# Changing a minibinder against a Streptomyces NUDIX domain-containing protein

Target, a NUDIX domain-containing protein from Streptomyces: MATPTWESPDIDRYVAAAAVLRDQKVLVVRRNSDDFMGGVWELPSGKVDTGESIQQALERELKEETGLGLRATGSIVGTFDYESRSGRRTRQVTFAVAADGTDVTLTEHDAAEWINVEQAATWPVTEETRHVILKALAEDG

Starting minibinder: MRKLTEEELEIAYLEAKELLEEWLKLTNSPASPEKRKKIFLDFFKFYVKQEEEGKPPTISEFYRWID

In silico complex, binder last:
């Protein structure tokens, strides 16, 4: 049984992120902060807990952050690694997903939008986030 | 790792300021003027560090690093 290609022993933690696709749009959420992070948009995401599969983390975080249920998990649209100032090596794995539910109910973020490919090109996201959003939209064919 | 010259530091200051101001405007940042000063000082230090290490001094790199 092969180890999943997205895993590596050099990673301290994994973050599961959901590119929720609906009507040729992706759901993005805006960080709620009065510091540098405030106003930055991202995908719903969260840390994979000990004893939890990445799919379990994806479902839990999507529900907690947006109130949406996870209906189906599609392909991995991208991964990226980073190291914070404190030295924690992290890998974010982003899945294209389909969700159940119509209304987004936020708990930690202060705005949500469904954005199409033209909007994504200039949306205030980091470049890694833009890349995976565009990849998810291109594959939602 | 190398140290930036005084001239290079002056250029870095102006470039860091421009990059950060564009980002804060793009994100419609709610940060107060006082917090923006702190953010700039942190970003400028990061910018110089990246330049001295030969790494990209971008907003995206800063975002992940301060995580």
């Amino acid at each position: 049984m092969a180890t999943p290609t997205w895993e590596s022993p050099d990673i301290d933690r994994y973050v599961a992120a959901a590119a929720v696709l609906r009507d040729q749009k992706v759901l993005v959420v805006r960080r709620n902060s009065d510091d540098f992070m405030g106003g930055v948009w991202e995908l719903p995401s969260g840390k994979v807990d000990t004893g939890e599969s990445i799919q379990q983390a994806l479902e839990r975080e999507l529900k907690e952050e947006t109130g949406l249920g996870l209906r189906a998990t599609g392909s991995i649209v991208g991964t990226f690694d980073y190291e914070s100032r404190s030295g924690r090596r992290t890998r974010q794995v982003t899945f294209a997903v389909a969700a159940d539910g119509t209304d987004v109910t936020l708990t930690e973020h202060d705005a949500a939008e469904w954005i199409n490919v033209e909007q994504a090109a200039t949306w205030p996201v980091t470049e890694e986030t833009r890349h995976v959003i565009l990849k998810a939209l291109a594959e939602d064919g | 790792m190398r140290k930036l010259t005084e001239e290079e530091l002056e250029i870095a200051y102006l470039e860091a300021k421009e990059l950060l101001e564009e980002w804060l405007k793009l994100t419609n940042s709610p940060a107060s003027p006082e917090k923006r000063k702190k953010i700039f000082l942190d970003f400028f230090k990061f910018y110089v560090k990246q330049e001295e290490e030969g790494k990209p001094p971008t907003i995206s790199e800063f975002y992940r690093w301060i995580d």

All structures and binding effects here are predicted, not measured, and may be mistaken.

## Mutant 1

Does F62→Y + D67→T leave the binder gripping the target better or worse?

Result: Better, by prediction, so this becomes the parent sequence. In binder helix 3, Y62 preserves the aromatic packing against target F36. At the binder's C-terminus, D67 pairs with target R13 and hydrogen-bonds and packs with target Y82; T67 instead touches target M37 and bonds to R13 through its backbone. Elsewhere, binder D42 gains a salt bridge to target R85, and binder W65 meets target S84. Neither change can be credited alone.

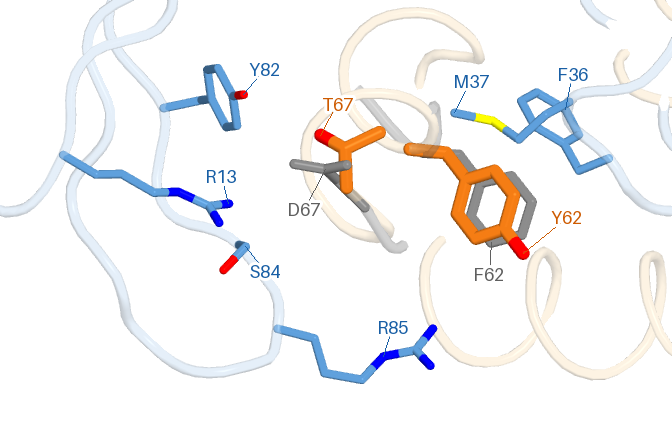
F62→Y + D67→T near target R13, F36, M37 and Y82, with old side chains gray, new ones orange and target residues blue. Each close-up shows one of several predicted models, with close polar atoms joined by dashes; the text follows the consensus of the predictions, so the two can differ.

## Mutant 2

Is binding impaired by I66→E?

Result: Yes, it is predicted to be impaired. Near the end of binder helix 3, I66 packs against target F36 and M37. Glutamate trades this for a salt bridge to target R85, which in this sequence apparently does not repay the lost hydrophobic contact.

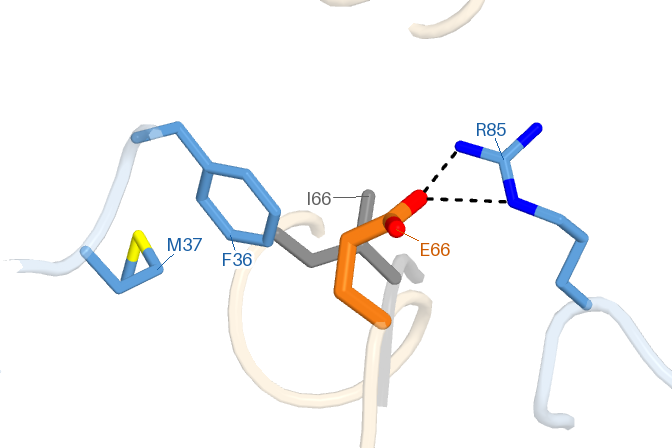
I66→E beside target F36, M37 and R85.

## Mutant 3

Does W65→E + T67→N rate as positive, negative or null for affinity?

Result: Strongly negative, the prediction suggests, with no reliable bound structure. Binder W65 normally lies against target S84 and R85, bonding backbone to backbone with R85, while binder T67 contacts target R13 and M37. Losing the broad ring may matter, but the two changes are not separated.

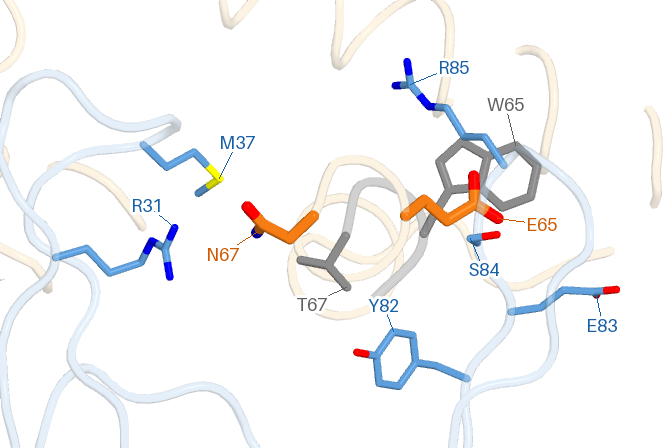
W65→E + T67→N near target M37, Y82, S84 and R85.

## Mutant 4

Would I39→K + S60→D outcompete the parent sequence for the target?

Result: No, it is expected to lose badly, and its placement is uncertain. I39, in binder helix 2, packs against target D35 and F36, and S60, in helix 3, hydrogen-bonds to the backbone of target E127. Both become charged, and lysine may be costly to bury beside F36.

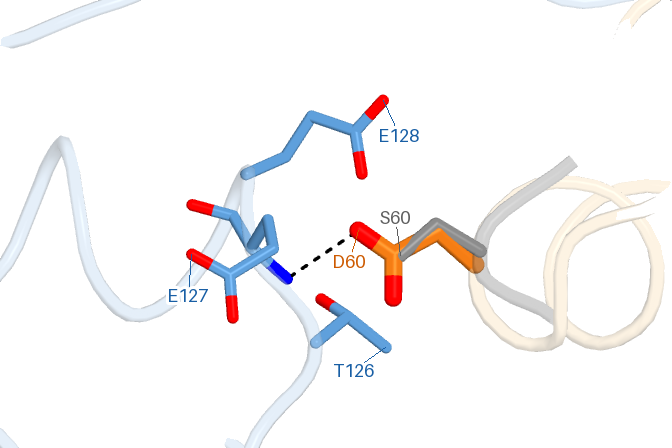
The S60→D change beside target T126, E127 and E128.

## Mutant 5

How does S60→D alone look for binding?

Result: Promising: predicted binding improves, and this becomes the parent sequence. Binder D60 packs against target T126 and E127 and hydrogen-bonds to the backbones of both E127 and E128. These residues begin a target helix, where exposed backbone NH groups often welcome a carboxylate, plausibly explaining why an acid suits acidic neighbors. Binder W23 also gains contact with T126, and binder E61 no longer sits close to the like-charged E128. The gain points to I39→K as the trouble in mutant 4.

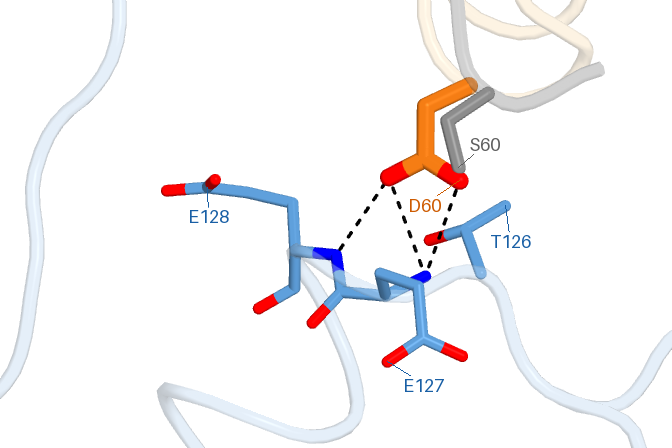
S60→D with target T126, E127 and E128.

## Mutant 6

Is binding better or worse after W23→Y + R64→Y + W65→Y?

Result: Much worse in the model, which finds no convincing complex. W23, in binder helix 1, spans target F36, V40, V125 and T126, a patch tyrosine may fill less well. Binder R64 packs against target F80 and Y82 and forms a salt bridge with target E128, which tyrosine cannot do. The ring facing target S84 and R85 shrinks too, so blame is unassigned.

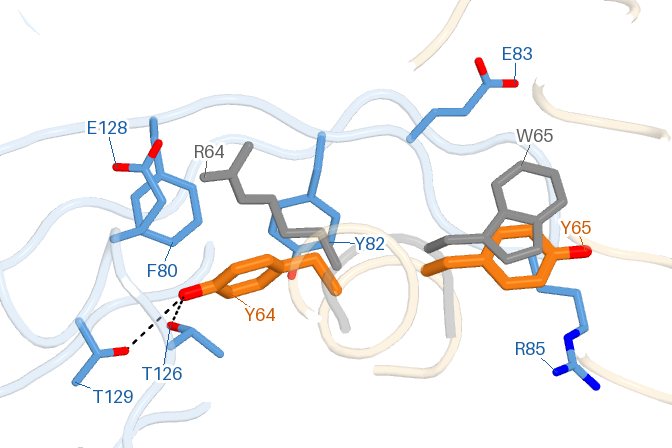
The R64→Y + W65→Y changes near target F80, Y82, R85 and E128.

## Mutant 7

Does L26→W + S29→T impair binding?

Result: Yes, severely by prediction, leaving no dependable pose. L26, in binder helix 1, rests on target P124, while S29, in the following loop, only grazes target G38. Tryptophan may be too bulky here, though threonine's branching could also disturb the loop.

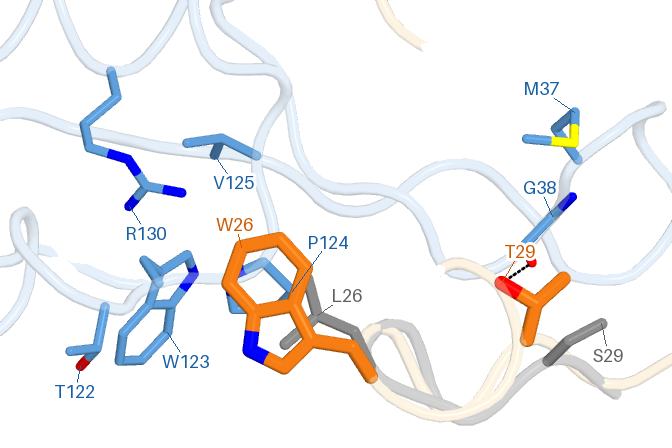
L26→W + S29→T near target G38, W123 and P124.

## Mutant 8

Is L26→F + T27→V positive, negative or null for affinity?

Result: Most likely positive, according to the model, and both changes enter the parent sequence. Binder F26 reaches target W123 as well as P124. Binder V27 keeps threonine's contacts with target G39 and V40 and adds P124. A flat ring and a methyl replacing a hydroxyl plausibly suit this nonpolar surface, even though binder R64 loses its salt bridge to target E128.

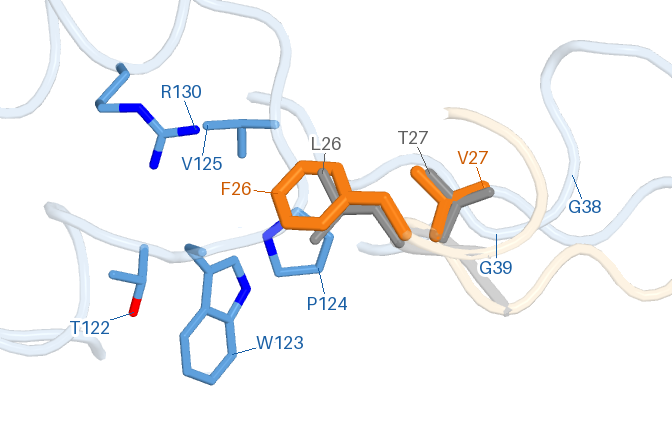
L26→F + T27→V against target G39, W123 and P124.

## Mutant 9

Would F26→W + A31→L + W65→F beat the parent sequence to the target?

Result: No, it is predicted to fall far behind. Binder W26 still meets target W123 and P124, and binder F65 keeps its predecessor's contacts. In the binder loop, L31 packs against target D34 and D35, where alanine only brushes D34. Binder R64 regains its salt bridge, while binder W23 loses target V125. These shifts hardly explain so large a drop, although both mutants carrying W26 fare poorly.

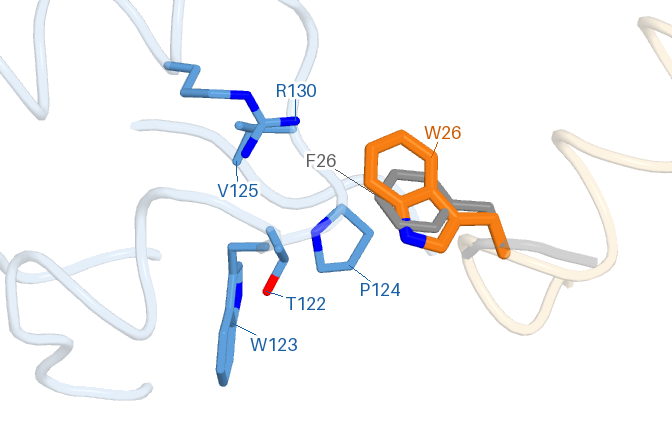
The F26→W change beside target W123, P124 and V125.

## Mutant 10

How does binding look with L20→A + A31→Q + I66→A?

Result: Very poor: computed binding deteriorates sharply, and no trustworthy pose emerges. L20, in binder helix 1, and binder I66 both pack against target F36, with I66 also touching M37. Shortening both probably strips cover from F36, but the contribution of the loop glutamine is unknown.

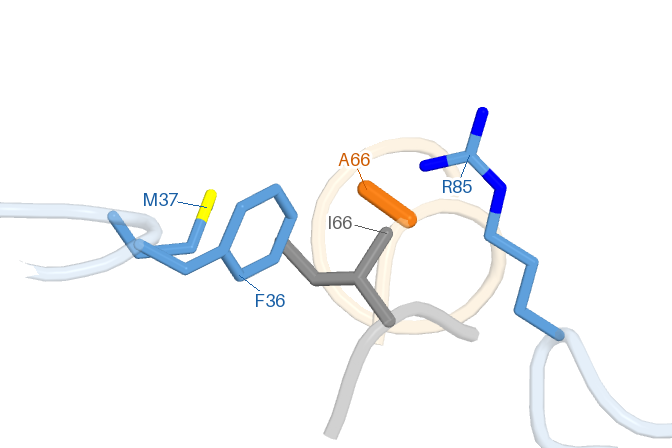
The I66→A change near target F36, M37 and R85.

## Mutant 11

Does W65→Y leave binding better or worse than in the parent sequence?

Result: Neither; predicted binding is about equal, and the parent sequence stays. Binder Y65 retains the packing on target S84 and R85 and the backbone bond to R85. A smaller aromatic seems sufficient, which shifts suspicion in mutant 6 toward W23→Y or R64→Y.

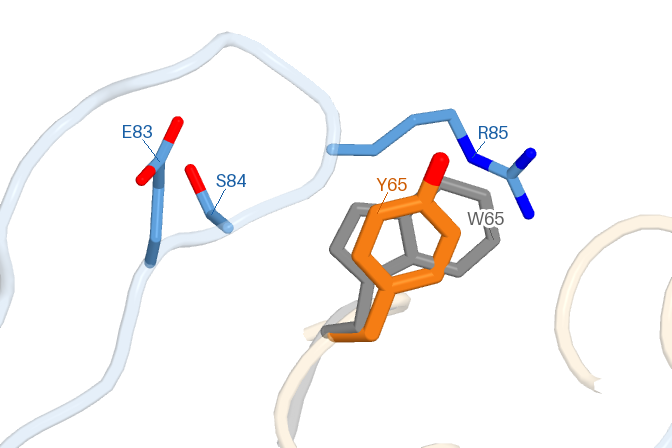
W65→Y beside target E83, S84 and R85.

## Mutant 12

Is binding impaired by L20→M + A31→E + D60→E?

Result: Yes, the predicted loss is large, with no credible bound arrangement. Methionine alters the binder's packing on target F36, and E31 puts an acid near target D34. Lengthening binder D60 may pull its carboxylate away from the backbone of target E127 and E128. Any of these could contribute.

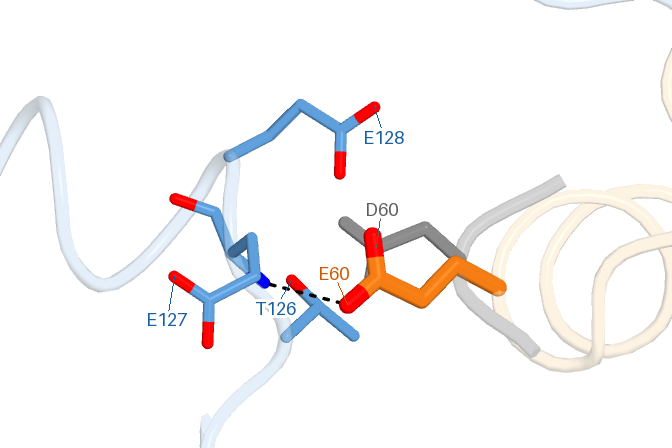
The D60→E change near target T126, E127 and E128.

## Mutant 13

How does W65→Y + I66→E + T67→Q rate for affinity?

Result: Most likely positive, as modelled, and all three changes join the parent sequence. Binder Y65 keeps its hold on target S84 and R85. Binder E66 gives up target F36 but retains M37 and forms a salt bridge with R85. Binder Q67 exchanges M37 for packing on target Y82 and a bond from its backbone to target R13.

Alone, W65→Y is neutral and I66→E is unfavorable in an earlier parent sequence, where it loses M37 too. The benefit may therefore come from Q67 or from the residues working together.

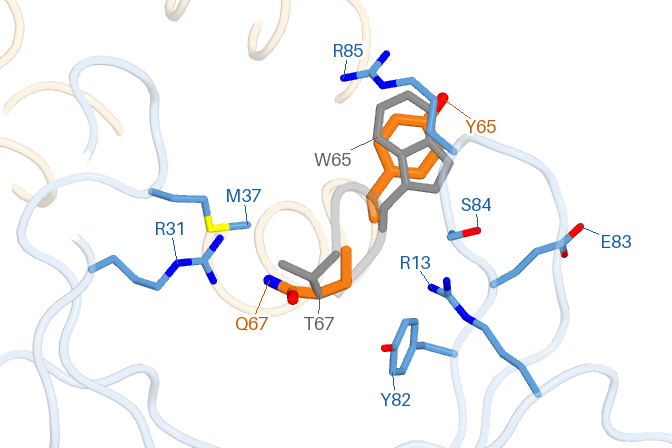
The W65→Y + T67→Q changes near target R13, Y82, S84 and R85.

## Mutant 14

Would A31→F + D60→Y + Y62→V outcompete the parent sequence?

Result: No, it is expected to lose by a wide margin. The binder adopts a different pose in which none of the new residues keeps a consistent target contact. Binder D60's bonds to the target E127 and E128 backbone are gone, as is binder Y62's packing on target F36. Either loss could displace the binder, as could the bulkier loop residue.

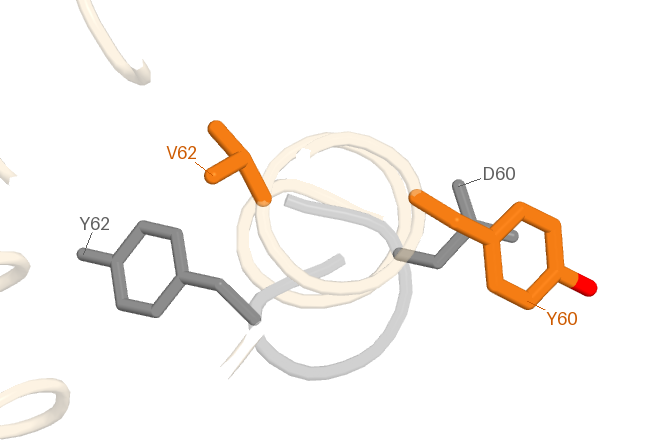
D60→Y + Y62→V with the parent binder overlaid on the mutant's pose, and no target residue near enough to draw.

## Mutant 15

How does D42→S look for binding?

Result: Very poor: predicted binding drops steeply, and the pose becomes unreliable. D42, in binder helix 2, forms a salt bridge with target R85 that short, neutral serine cannot replace. As this is the only change, the aspartate appears important, perhaps because it holds R85 in place for binder Y65 and E66.

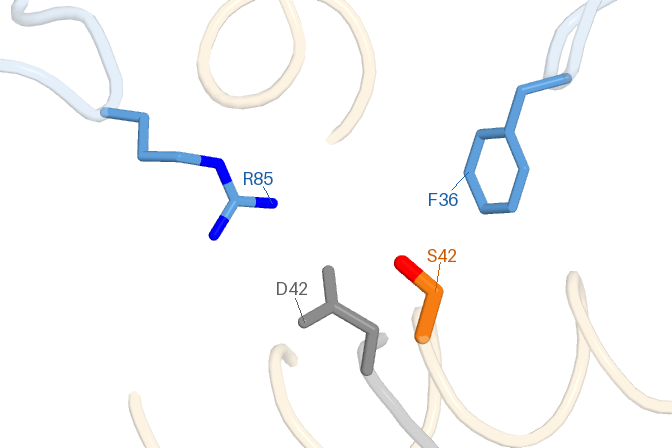
D42→S near target F36 and R85.

## Mutant 16

With Y65→P, does the binder hold the target more or less tightly than the parent sequence does?

Result: Far less tightly, by prediction. Binder P65 touches target M37 and Y82 instead of S84 and R85, and the backbone bond to R85 disappears. Proline has no backbone NH and tends to distort helices, which may explain the rearrangement. Binder E66 gains bonds to the backbone of target R85 and S86 but loses M37. Binder Q67 loses target Y82, and binder V27 loses target P124.

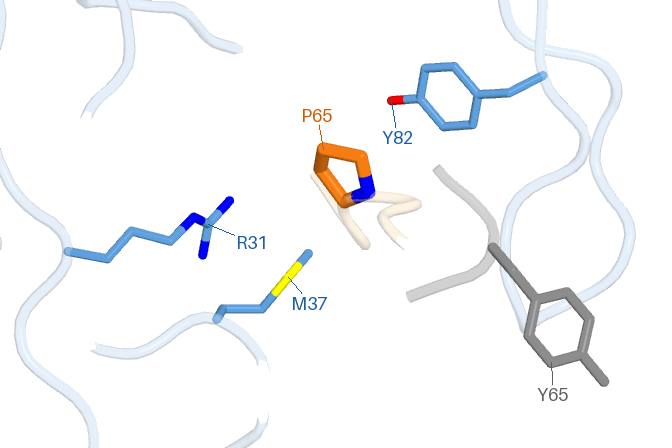
Y65→P near target R31, M37 and Y82, with the parent binder overlaid on the mutant's pose.

## Mutant 17

Does binding suffer from Y62→E + Y65→S + E66→F?

Result: Yes, it is predicted to suffer greatly, with no secure placement. The binder gives up the ring against target F36, the ring against target S84 and R85, and an acid paired with R85. Each is a plausible cost, though none is isolated.

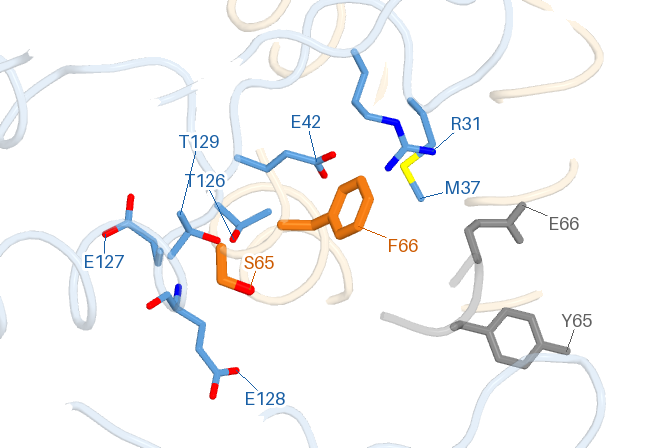
The Y65→S + E66→F changes near target R31, M37 and E42, with the mutant overlaid on the parent sequence's pose.

## What the predictions favor

The best design overall is mutant 13: MRKLTEEELEIAYLEAKELLEEWLKFVNSPASPEKRKKIFLDFFKFYVKQEEEGKPPTIDEYYRYEQ

It carries L26→F + T27→V + S60→D + F62→Y + W65→Y + I66→E + D67→Q. Its interface is confidently modelled, and its predicted binding is far better than at the start.

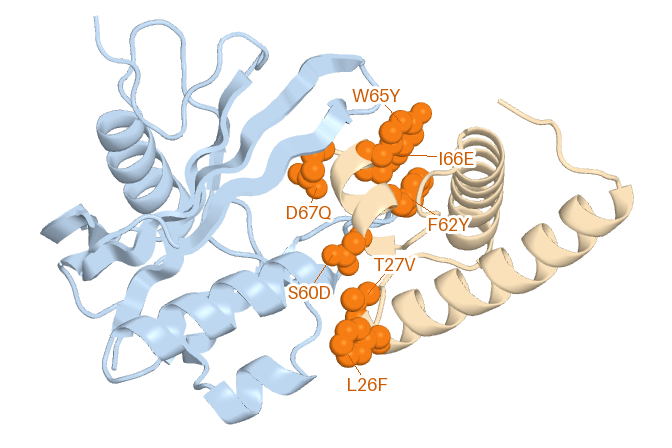
The final complex, with the target pale blue, the binder pale orange and side chains that differ from the start as orange spheres.

The predictions favor hydrophobic cover around target F36, supplied by binder L20, W23, I39, I59, Y62 and Y63. Binder Y63, never changed, also hydrogen-bonds to target E42. Binder F26 and V27 extend the nonpolar packing to target W123 and P124.

Among polar contacts, they favor aspartate at binder position 60 for the backbone of target E127 and E128, and aspartate at 42 for target R85. Binder position 65 suits tyrosine or tryptophan, with its backbone free to bond to R85. Binder R64 pairs with E128 and packs on target F80 and Y82, while binder E66 succeeds in company with Y65 and Q67.

The clearest changes to avoid are serine at binder position 42, proline at 65 and, by inference, lysine at 39. Tryptophan at 26, longer side chains at 31 or 60, and reduced packing around target F36 also look risky, though that evidence comes mostly from combined changes.